# Fitting a nanobody to a DUF309 protein

We began with a 117-residue nanobody seated against helices and loops of its target, a DUF309 domain-containing protein from a Poribacteria bacterium.

Starting nanobody: QLQLVESGGGLVQAGGSLRLSCTASGSTVLMGWFRQGPGKEREFVAVILIINDLTYYVDSVKGRFTISRDNAKNTLYLQMNSLKSEDTAVYYCAALQRRRGESYTYWGKGTRVTVSS

Target: MVVSGVDNKNGAITQPVPFDPEIRRYFPNRDFPSYRYVPRLTPHPVKDPDGHSYRTTSEDIVSSVYNASDWSENADYLYGVDLFNFAYWWEAHEAWEGDWASATGTQKLFLQGMIQISASLIKWNVKQFRGMRSLSTSGREKLQKVSIESESFMGIDISQFTKRLDSFFSLPHEDNVTISDVLDISAEPLIFLL

The predicted pose of the binder on its target:
Amino acid sequence: MVVSGVDNKNGAITQPVPFDPEIRRYFPNRDFPSYRYVPRLTPHPVKDPDGHSYRTTSEDIVSSVYNASDWSENADYLYGVDLFNFAYWWEAHEAWEGDWASATGTQKLFLQGMIQISASLIKWNVKQFRGMRSLSTSGREKLQKVSIESESFMGIDISQFTKRLDSFFSLPHEDNVTISDVLDISAEPLIFLL
Amino acid sequence: QLQLVESGGGLVQAGGSLRLSCTASGSTVLMGWFRQGPGKEREFVAVILIINDLTYYVDSVKGRFTISRDNAKNTLYLQMNSLKSEDTAVYYCAALQRRRGESYTYWGKGTRVTVSS
């Protein structure tokens, strides 16, 4: 665990304000990291000696292989959902990478899409909108392909989730904002499991 | 209920500056400023997303107004520079709170800004 966090920047950086602070956690047994990674504003979690996951080895990260149908018993998947919903987007990306690496077929496509969406929100968070658009487009395309094969997948109503993503990523994140765009920021990128 | 308390309004000469403050009684996901001029509808001025401090402004105030916040004090600011007579209005603090998937909009009582020529 990180001993010396990033405390002289902004309290919001070390304790993210989620879009919905009352959203349910799906794996509450595992505490969140001491801060969320924000590129160039916080220590890198693994590479920096002050990072919240410094000295974590790849051997410690090896996880069990789960079928997509066993998603509700997959601790890393559920923890990744909690991380995503509470705005720990780099950490959510990392939580899913082990499962993604060992997955095949539709499950691999789904996890790659989810990982890309989480990465796009990292870019959004630091206002790198070109990278955000590229990653979100690629991720949403993968989730669309999953939805052709299945209405829900790994506990997610895919069409409902992608509709939320489409709404969020269509908002202007640069100049030229209308009042309705600002007031309609209500379709946040949140995951609801069945 | 979320409470929003504005301050900092007043009378100022054209070209002058004012700083508005708004203190919120609880957490929010979005805060902003709206204004209502004499005989007009309430209009958007500026907003800040609490999650990443991303800001948006109406075109007429870009470059002159700056929205910011102090998370420790749960306080929103609007720095208004190069004020014009058209900026005369009651300025309202607004906040969006999300609870269990529902969105709730809260308004302050407003603070009056008068820009004299």

The binder's residues 49–56 gathered around target Val17, Phe19 and Trp124, while its Arg98 paired with target Glu188, and its Phe34 and Phe44 rested on target Ile179. Numbering runs sequentially along each chain, without an antibody scheme, and every replacement was in the binder. All structures and outcomes here were computed, and none was measured in an experiment.

## 1. Ile50→Thr, Leu54→Gly and Arg98→Lys

On the target, Ile50 had touched Val17, Leu54 had covered Trp124, Lys127 and Phe129, and Arg98 had met Phe19, Asp20 and Glu188. With threonine, glycine and lysine in their places, the design ranked far lower than the reference, our best design so far, which at this point was the starting nanobody. No reliable pose emerged. Glycine may have sacrificed useful packing, but its effect was not isolated.

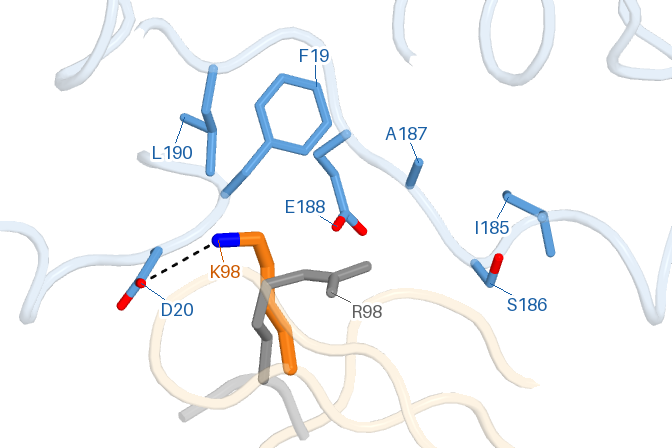
Arg98→Lys near target Phe19, Asp20 and Glu188, with the old side chain gray, the new one orange and target residues blue. Dashes in these pictures mark polar contacts in a single prediction; only those that persist from model to model count as bonds in the text.

## 2. Arg99→Lys

Lysine replaced an arginine that only grazed target Asp20 and Glu22. Predicted binding was weaker, and the binder's placement became uncertain. The charge was preserved, and such faint contacts did not explain the loss.

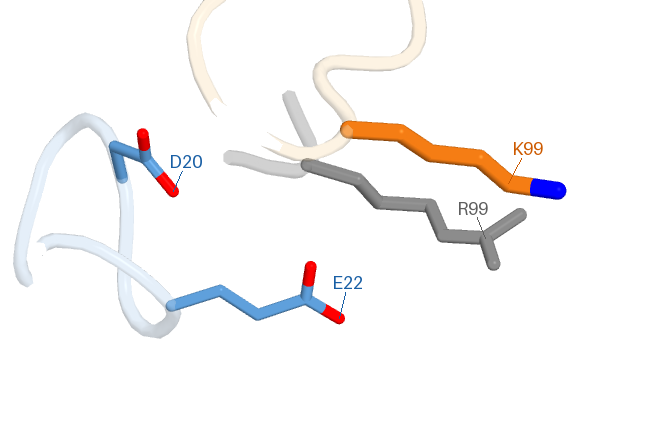
Arg99→Lys beside target Asp20 and Glu22.

## 3. Asn52→Leu

Asn52 had hydrogen-bonded to the backbone of target Trp124 and leaned on Trp124 and Asn125. With leucine there, the modelled interface deteriorated sharply, leaving no dependable pose. Leucine is similar in size but lacks the amide, so the polar contact probably mattered.

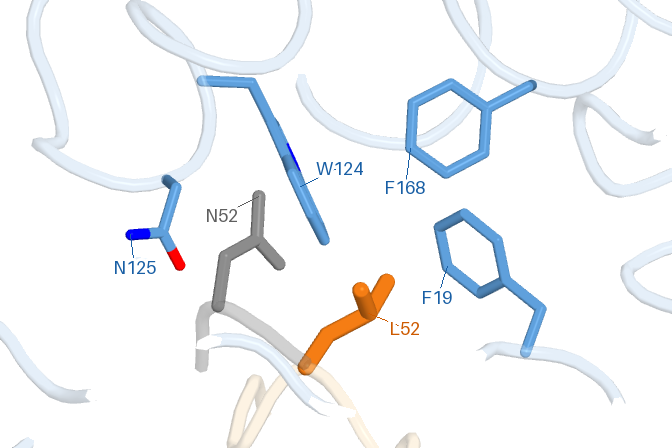
Asn52→Leu beside target Trp124 and Asn125.

## 4. Asn52→Trp

The same asparagine, against target Trp124 and Asn125, next became tryptophan, which can donate a hydrogen bond. This design ranked far lower and could not be placed with confidence. The bulky ring presumably could not reproduce the small amide's geometry.

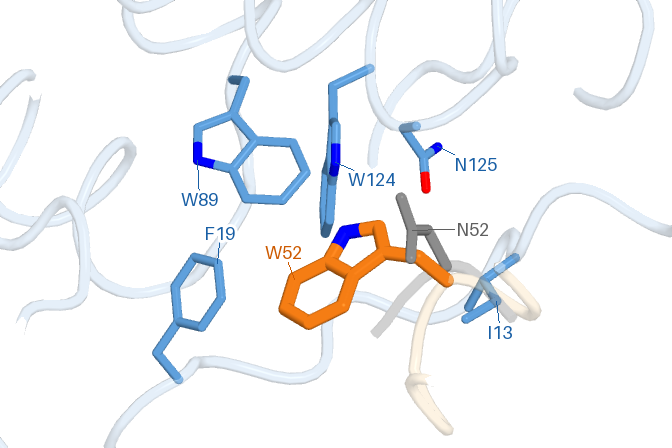
Asn52→Trp near target Trp89, Trp124 and Asn125.

## 5. Val29→Ser and Leu54→Ile

Serine replaced a valine resting on target Phe19, and isoleucine replaced the leucine against target Trp124, Lys127 and Phe129. The modelled interaction got stronger, and this design became the reference.

In a shifted pose, Ser29 hydrogen-bonded to target Glu188, while Ile54 kept Trp124 and Lys127 but left Phe129. Binder Ile51 also gained a backbone-to-backbone hydrogen bond with target Val17. These bonds may have outweighed the lost packing, though neither replacement could be credited alone.

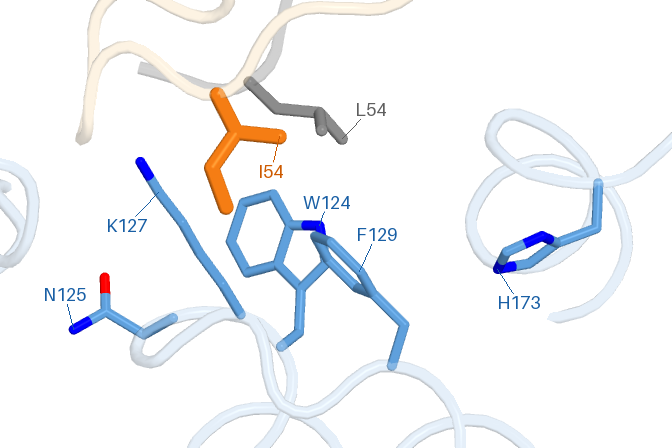
Leu54→Ile near target Trp124, Lys127 and Phe129.

## 6. Asn52→Tyr, Tyr56→Glu and Arg98→Thr

In the new reference, Asn52 hydrogen-bonded to target Asn125, Tyr56 bonded to target Trp124 and lay against Leu171 and Pro172, and Arg98 retained its salt bridge. Replacing all three made predicted binding much weaker. Without a trustworthy pose, we could only suspect that too many polar contacts had been disturbed at once.

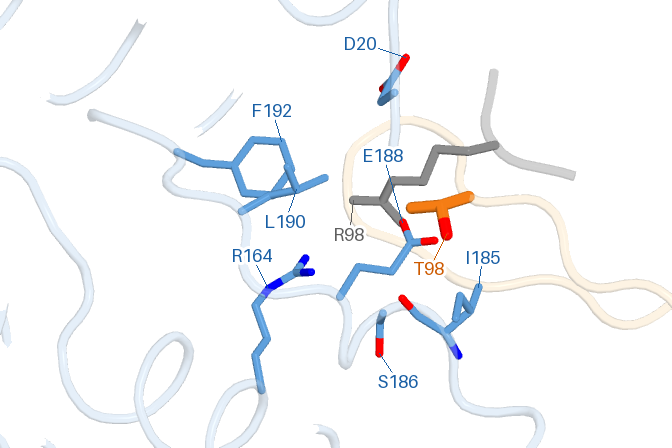
Arg98→Thr, laid onto the earlier design's pose, near target Asp20, Arg164 and Glu188.

## 7. Arg98→Asn

Arg98 paired with target Glu188, touched Asp20 and Leu190, and lay close to the target's Arg164. With asparagine in its place, the modelled interface improved, and the replacement was carried forward.

Asn98 hydrogen-bonded to both Glu188 and the backbone of Phe19, while binder Thr105 gained a bond to the backbone of target Leu183. A neutral amide probably linked the two target loops while avoiding repulsion from Arg164.

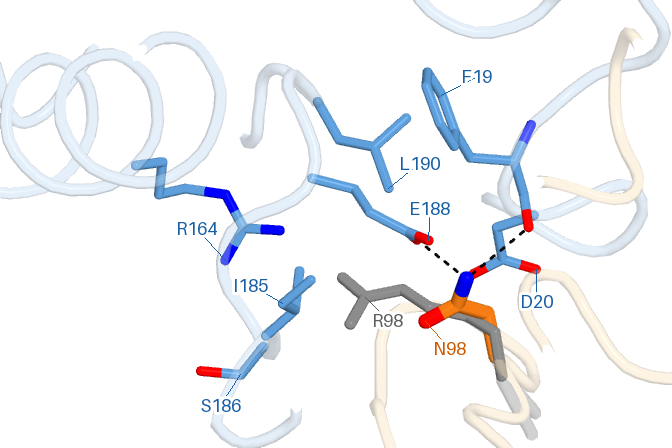
Arg98→Asn among target Phe19, Arg164 and Glu188.

## 8. Asn98→Trp

That asparagine, bridging target Phe19 and Glu188, then became tryptophan. The design ranked about the same, so the reference kept Asn98. Trp98 lost the backbone bond but still touched Phe19, bonded to Glu188, and reached target Leu190 and Phe192. The extra packing plausibly offset the missing bond.

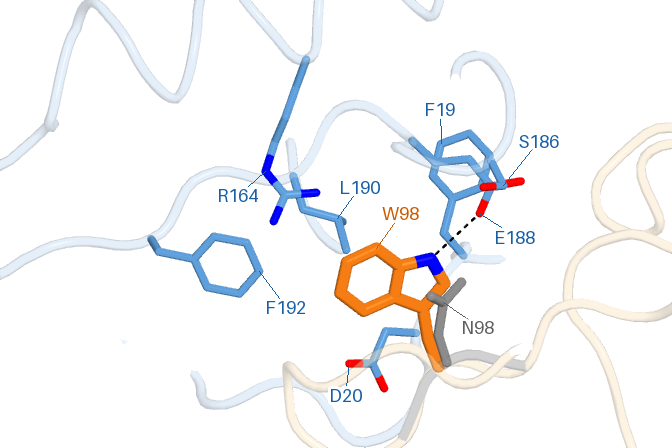
Asn98→Trp near target Phe19, Glu188, Leu190 and Phe192.

## 9. Ile51→Tyr and Leu96→Thr

Ile51 nestled among target Val17, Phe19 and Trp124, and Leu96 lay against target Glu188. With tyrosine and threonine, the modelled interaction got far weaker, and no pose was convincing. Tyrosine may have crowded the hydrophobic site, although threonine could also have contributed.

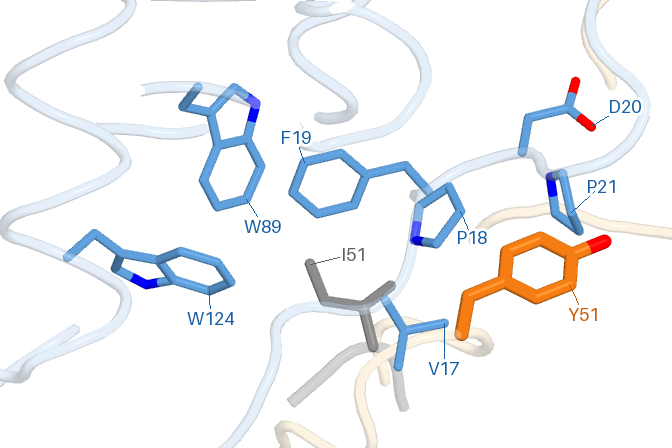
Ile51→Tyr among target Val17, Phe19 and Trp124.

## 10. Ile50→Thr, Ala94→Arg and Thr105→Gln

Ile50 now only brushed target Val17. Ala94 and Thr105 both touched target Leu183, with Thr105 also bonding to its backbone. Predicted binding was stronger after these replacements, and all three entered the reference.

Thr50 made no lasting contact, but Arg94 hydrogen-bonded to the backbone of target Ile185, and Gln105 settled against target Ser186. The longer side chains may have reached this loop better, though no design separated their contributions.

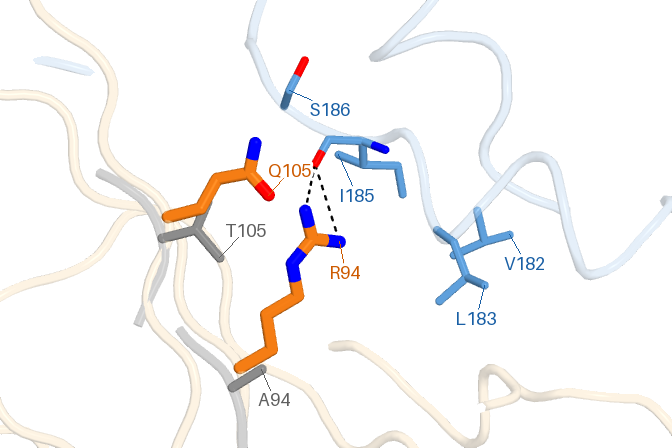
Thr105→Gln and Ala94→Arg near target Leu183, Ile185 and Ser186.

## 11. Asp53→Glu

Glutamate lengthened an acidic side chain that scarcely reached target Lys9. The design ranked lower. Glu53 found no consistent partner on the target, so the contacts offered no clear explanation.

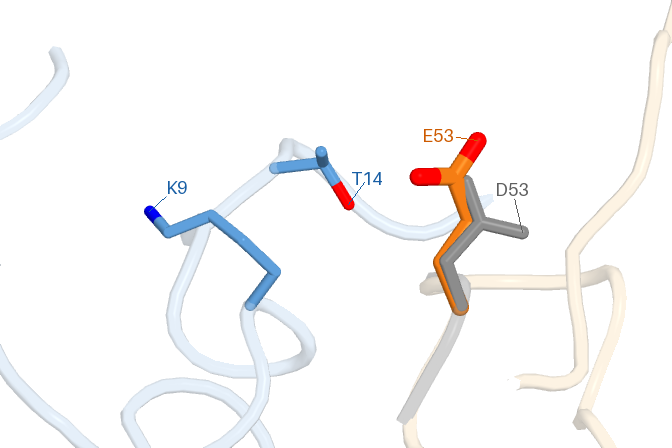
Asp53→Glu near target Lys9 and Thr14.

## 12. Ser29→Ala

Ser29 touched target Phe19 and hydrogen-bonded to Glu188. When alanine removed its hydroxyl, the modelled interface deteriorated greatly. Ala29 hardly reached either residue, binder Leu96 and Asn98 lost contacts with Glu188, and binder Arg94 lost its bond to Ile185. The hydroxyl therefore seemed to support a wider network.

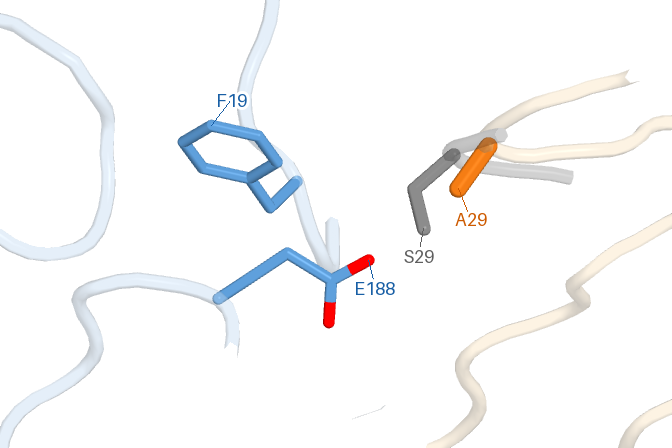
Ser29→Ala beside target Phe19 and Glu188.

## 13. Asn52→Ser and Arg99→Met

Asn52 lay against target Pro16 and Trp124 and bonded to Asn125, while Arg99 skimmed target Asp20 and Glu22. With serine and methionine, predicted binding was far weaker, and the pose was unresolved. Serine may have been too short to stand in for the amide, but replacing Arg99 alone had also been costly.

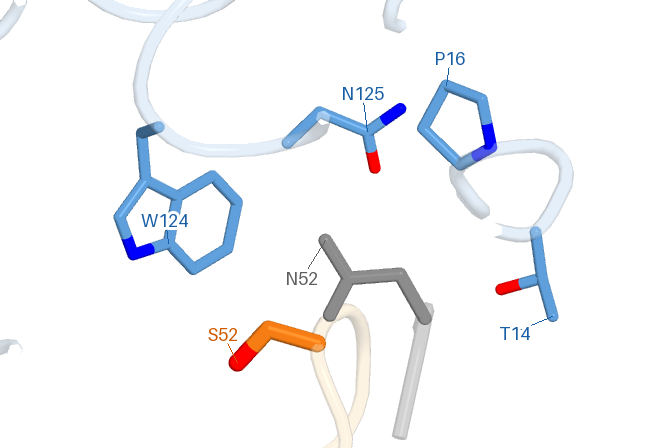
Asn52→Ser near target Pro16, Trp124 and Asn125.

## 14. Leu49→Ile and Arg94→Tyr

Isoleucine replaced a leucine on target Trp124, and tyrosine replaced the arginine bonded to target Ile185. The design ranked much lower. Ile49 still touched Trp124, but Tyr94 made only glancing contact with Ile185. The pose shifted, and binder Ile51 lost its backbone bond to target Val17. Losing these bonds probably hurt, though either replacement could have caused the shift.

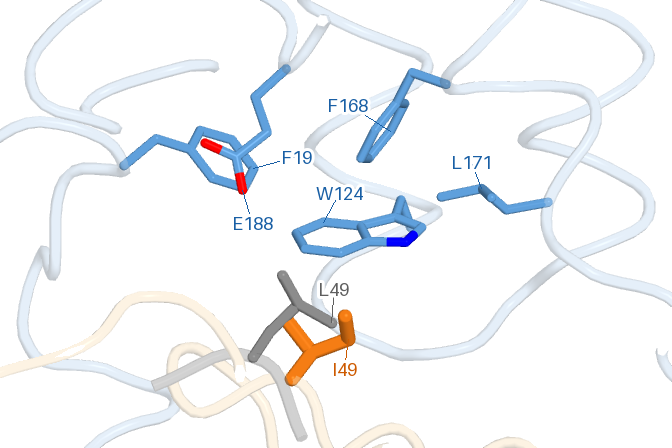
Leu49→Ile near target Phe19, Trp124 and Phe168.

## 15. Asn98→Val

Valine replaced the asparagine bonded to target Glu188 and the Phe19 backbone. The modelled interaction got much weaker. Val98 touched target Asp20 and Glu188 but made neither bond, and binder Arg94 lost its hold on Ile185. Binder Ser103 gained a bond to Glu188, apparently without compensating. Asparagine and tryptophan had each touched Phe19 while bonding to Glu188, suggesting that this combination mattered more than size.

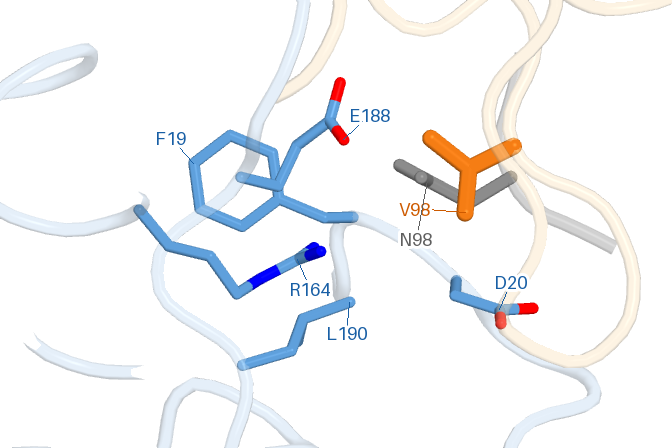
Asn98→Val near target Phe19, Asp20 and Glu188.

## What this target wants from a binder

Design 10 was the best overall and ranked far higher than the start, with a confidently predicted interface. It carried Val29→Ser, Ile50→Thr, Leu54→Ile, Ala94→Arg, Arg98→Asn and Thr105→Gln.

Final nanobody: QLQLVESGGGLVQAGGSLRLSCTASGSTSLMGWFRQGPGKEREFVAVILTINDITYYVDSVKGRFTISRDNAKNTLYLQMNSLKSEDTAVYYCRALQNRRGESYQYWGKGTRVTVSS

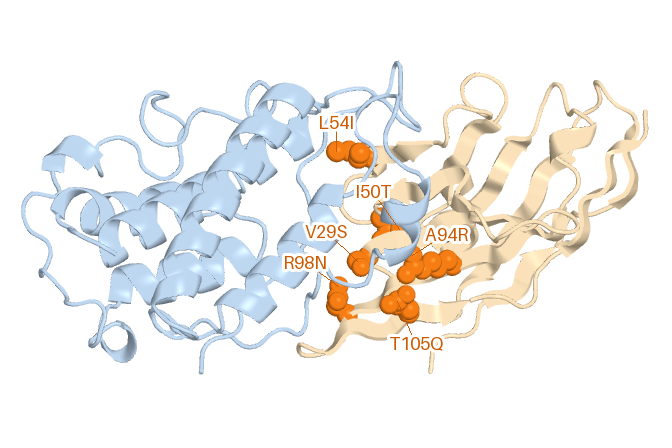
The whole final complex, with the target pale blue, the binder pale orange and side chains that differ from the start as orange spheres.

The predictions favored neutral hydrogen-bond donors facing target Glu188: serine at binder position 29, and asparagine or tryptophan at 98. Around target Trp124, they favored aliphatic packing from binder Leu49, Ile51 and Ile54, together with a small amide at 52 and the ring of Tyr56. Long polar side chains at 94 and 105 appeared to suit target Ile185 and Ser186. The evidence was clearest at 29, 52 and 98, because the other positions changed only in combination.

The predictions argued against nonpolar replacements that removed the donors at 29 and 98, and against leucine or tryptophan at 52. Even conservative replacements at 53 and 99 weakened predicted binding, so aspartate and arginine remained the favored choices there.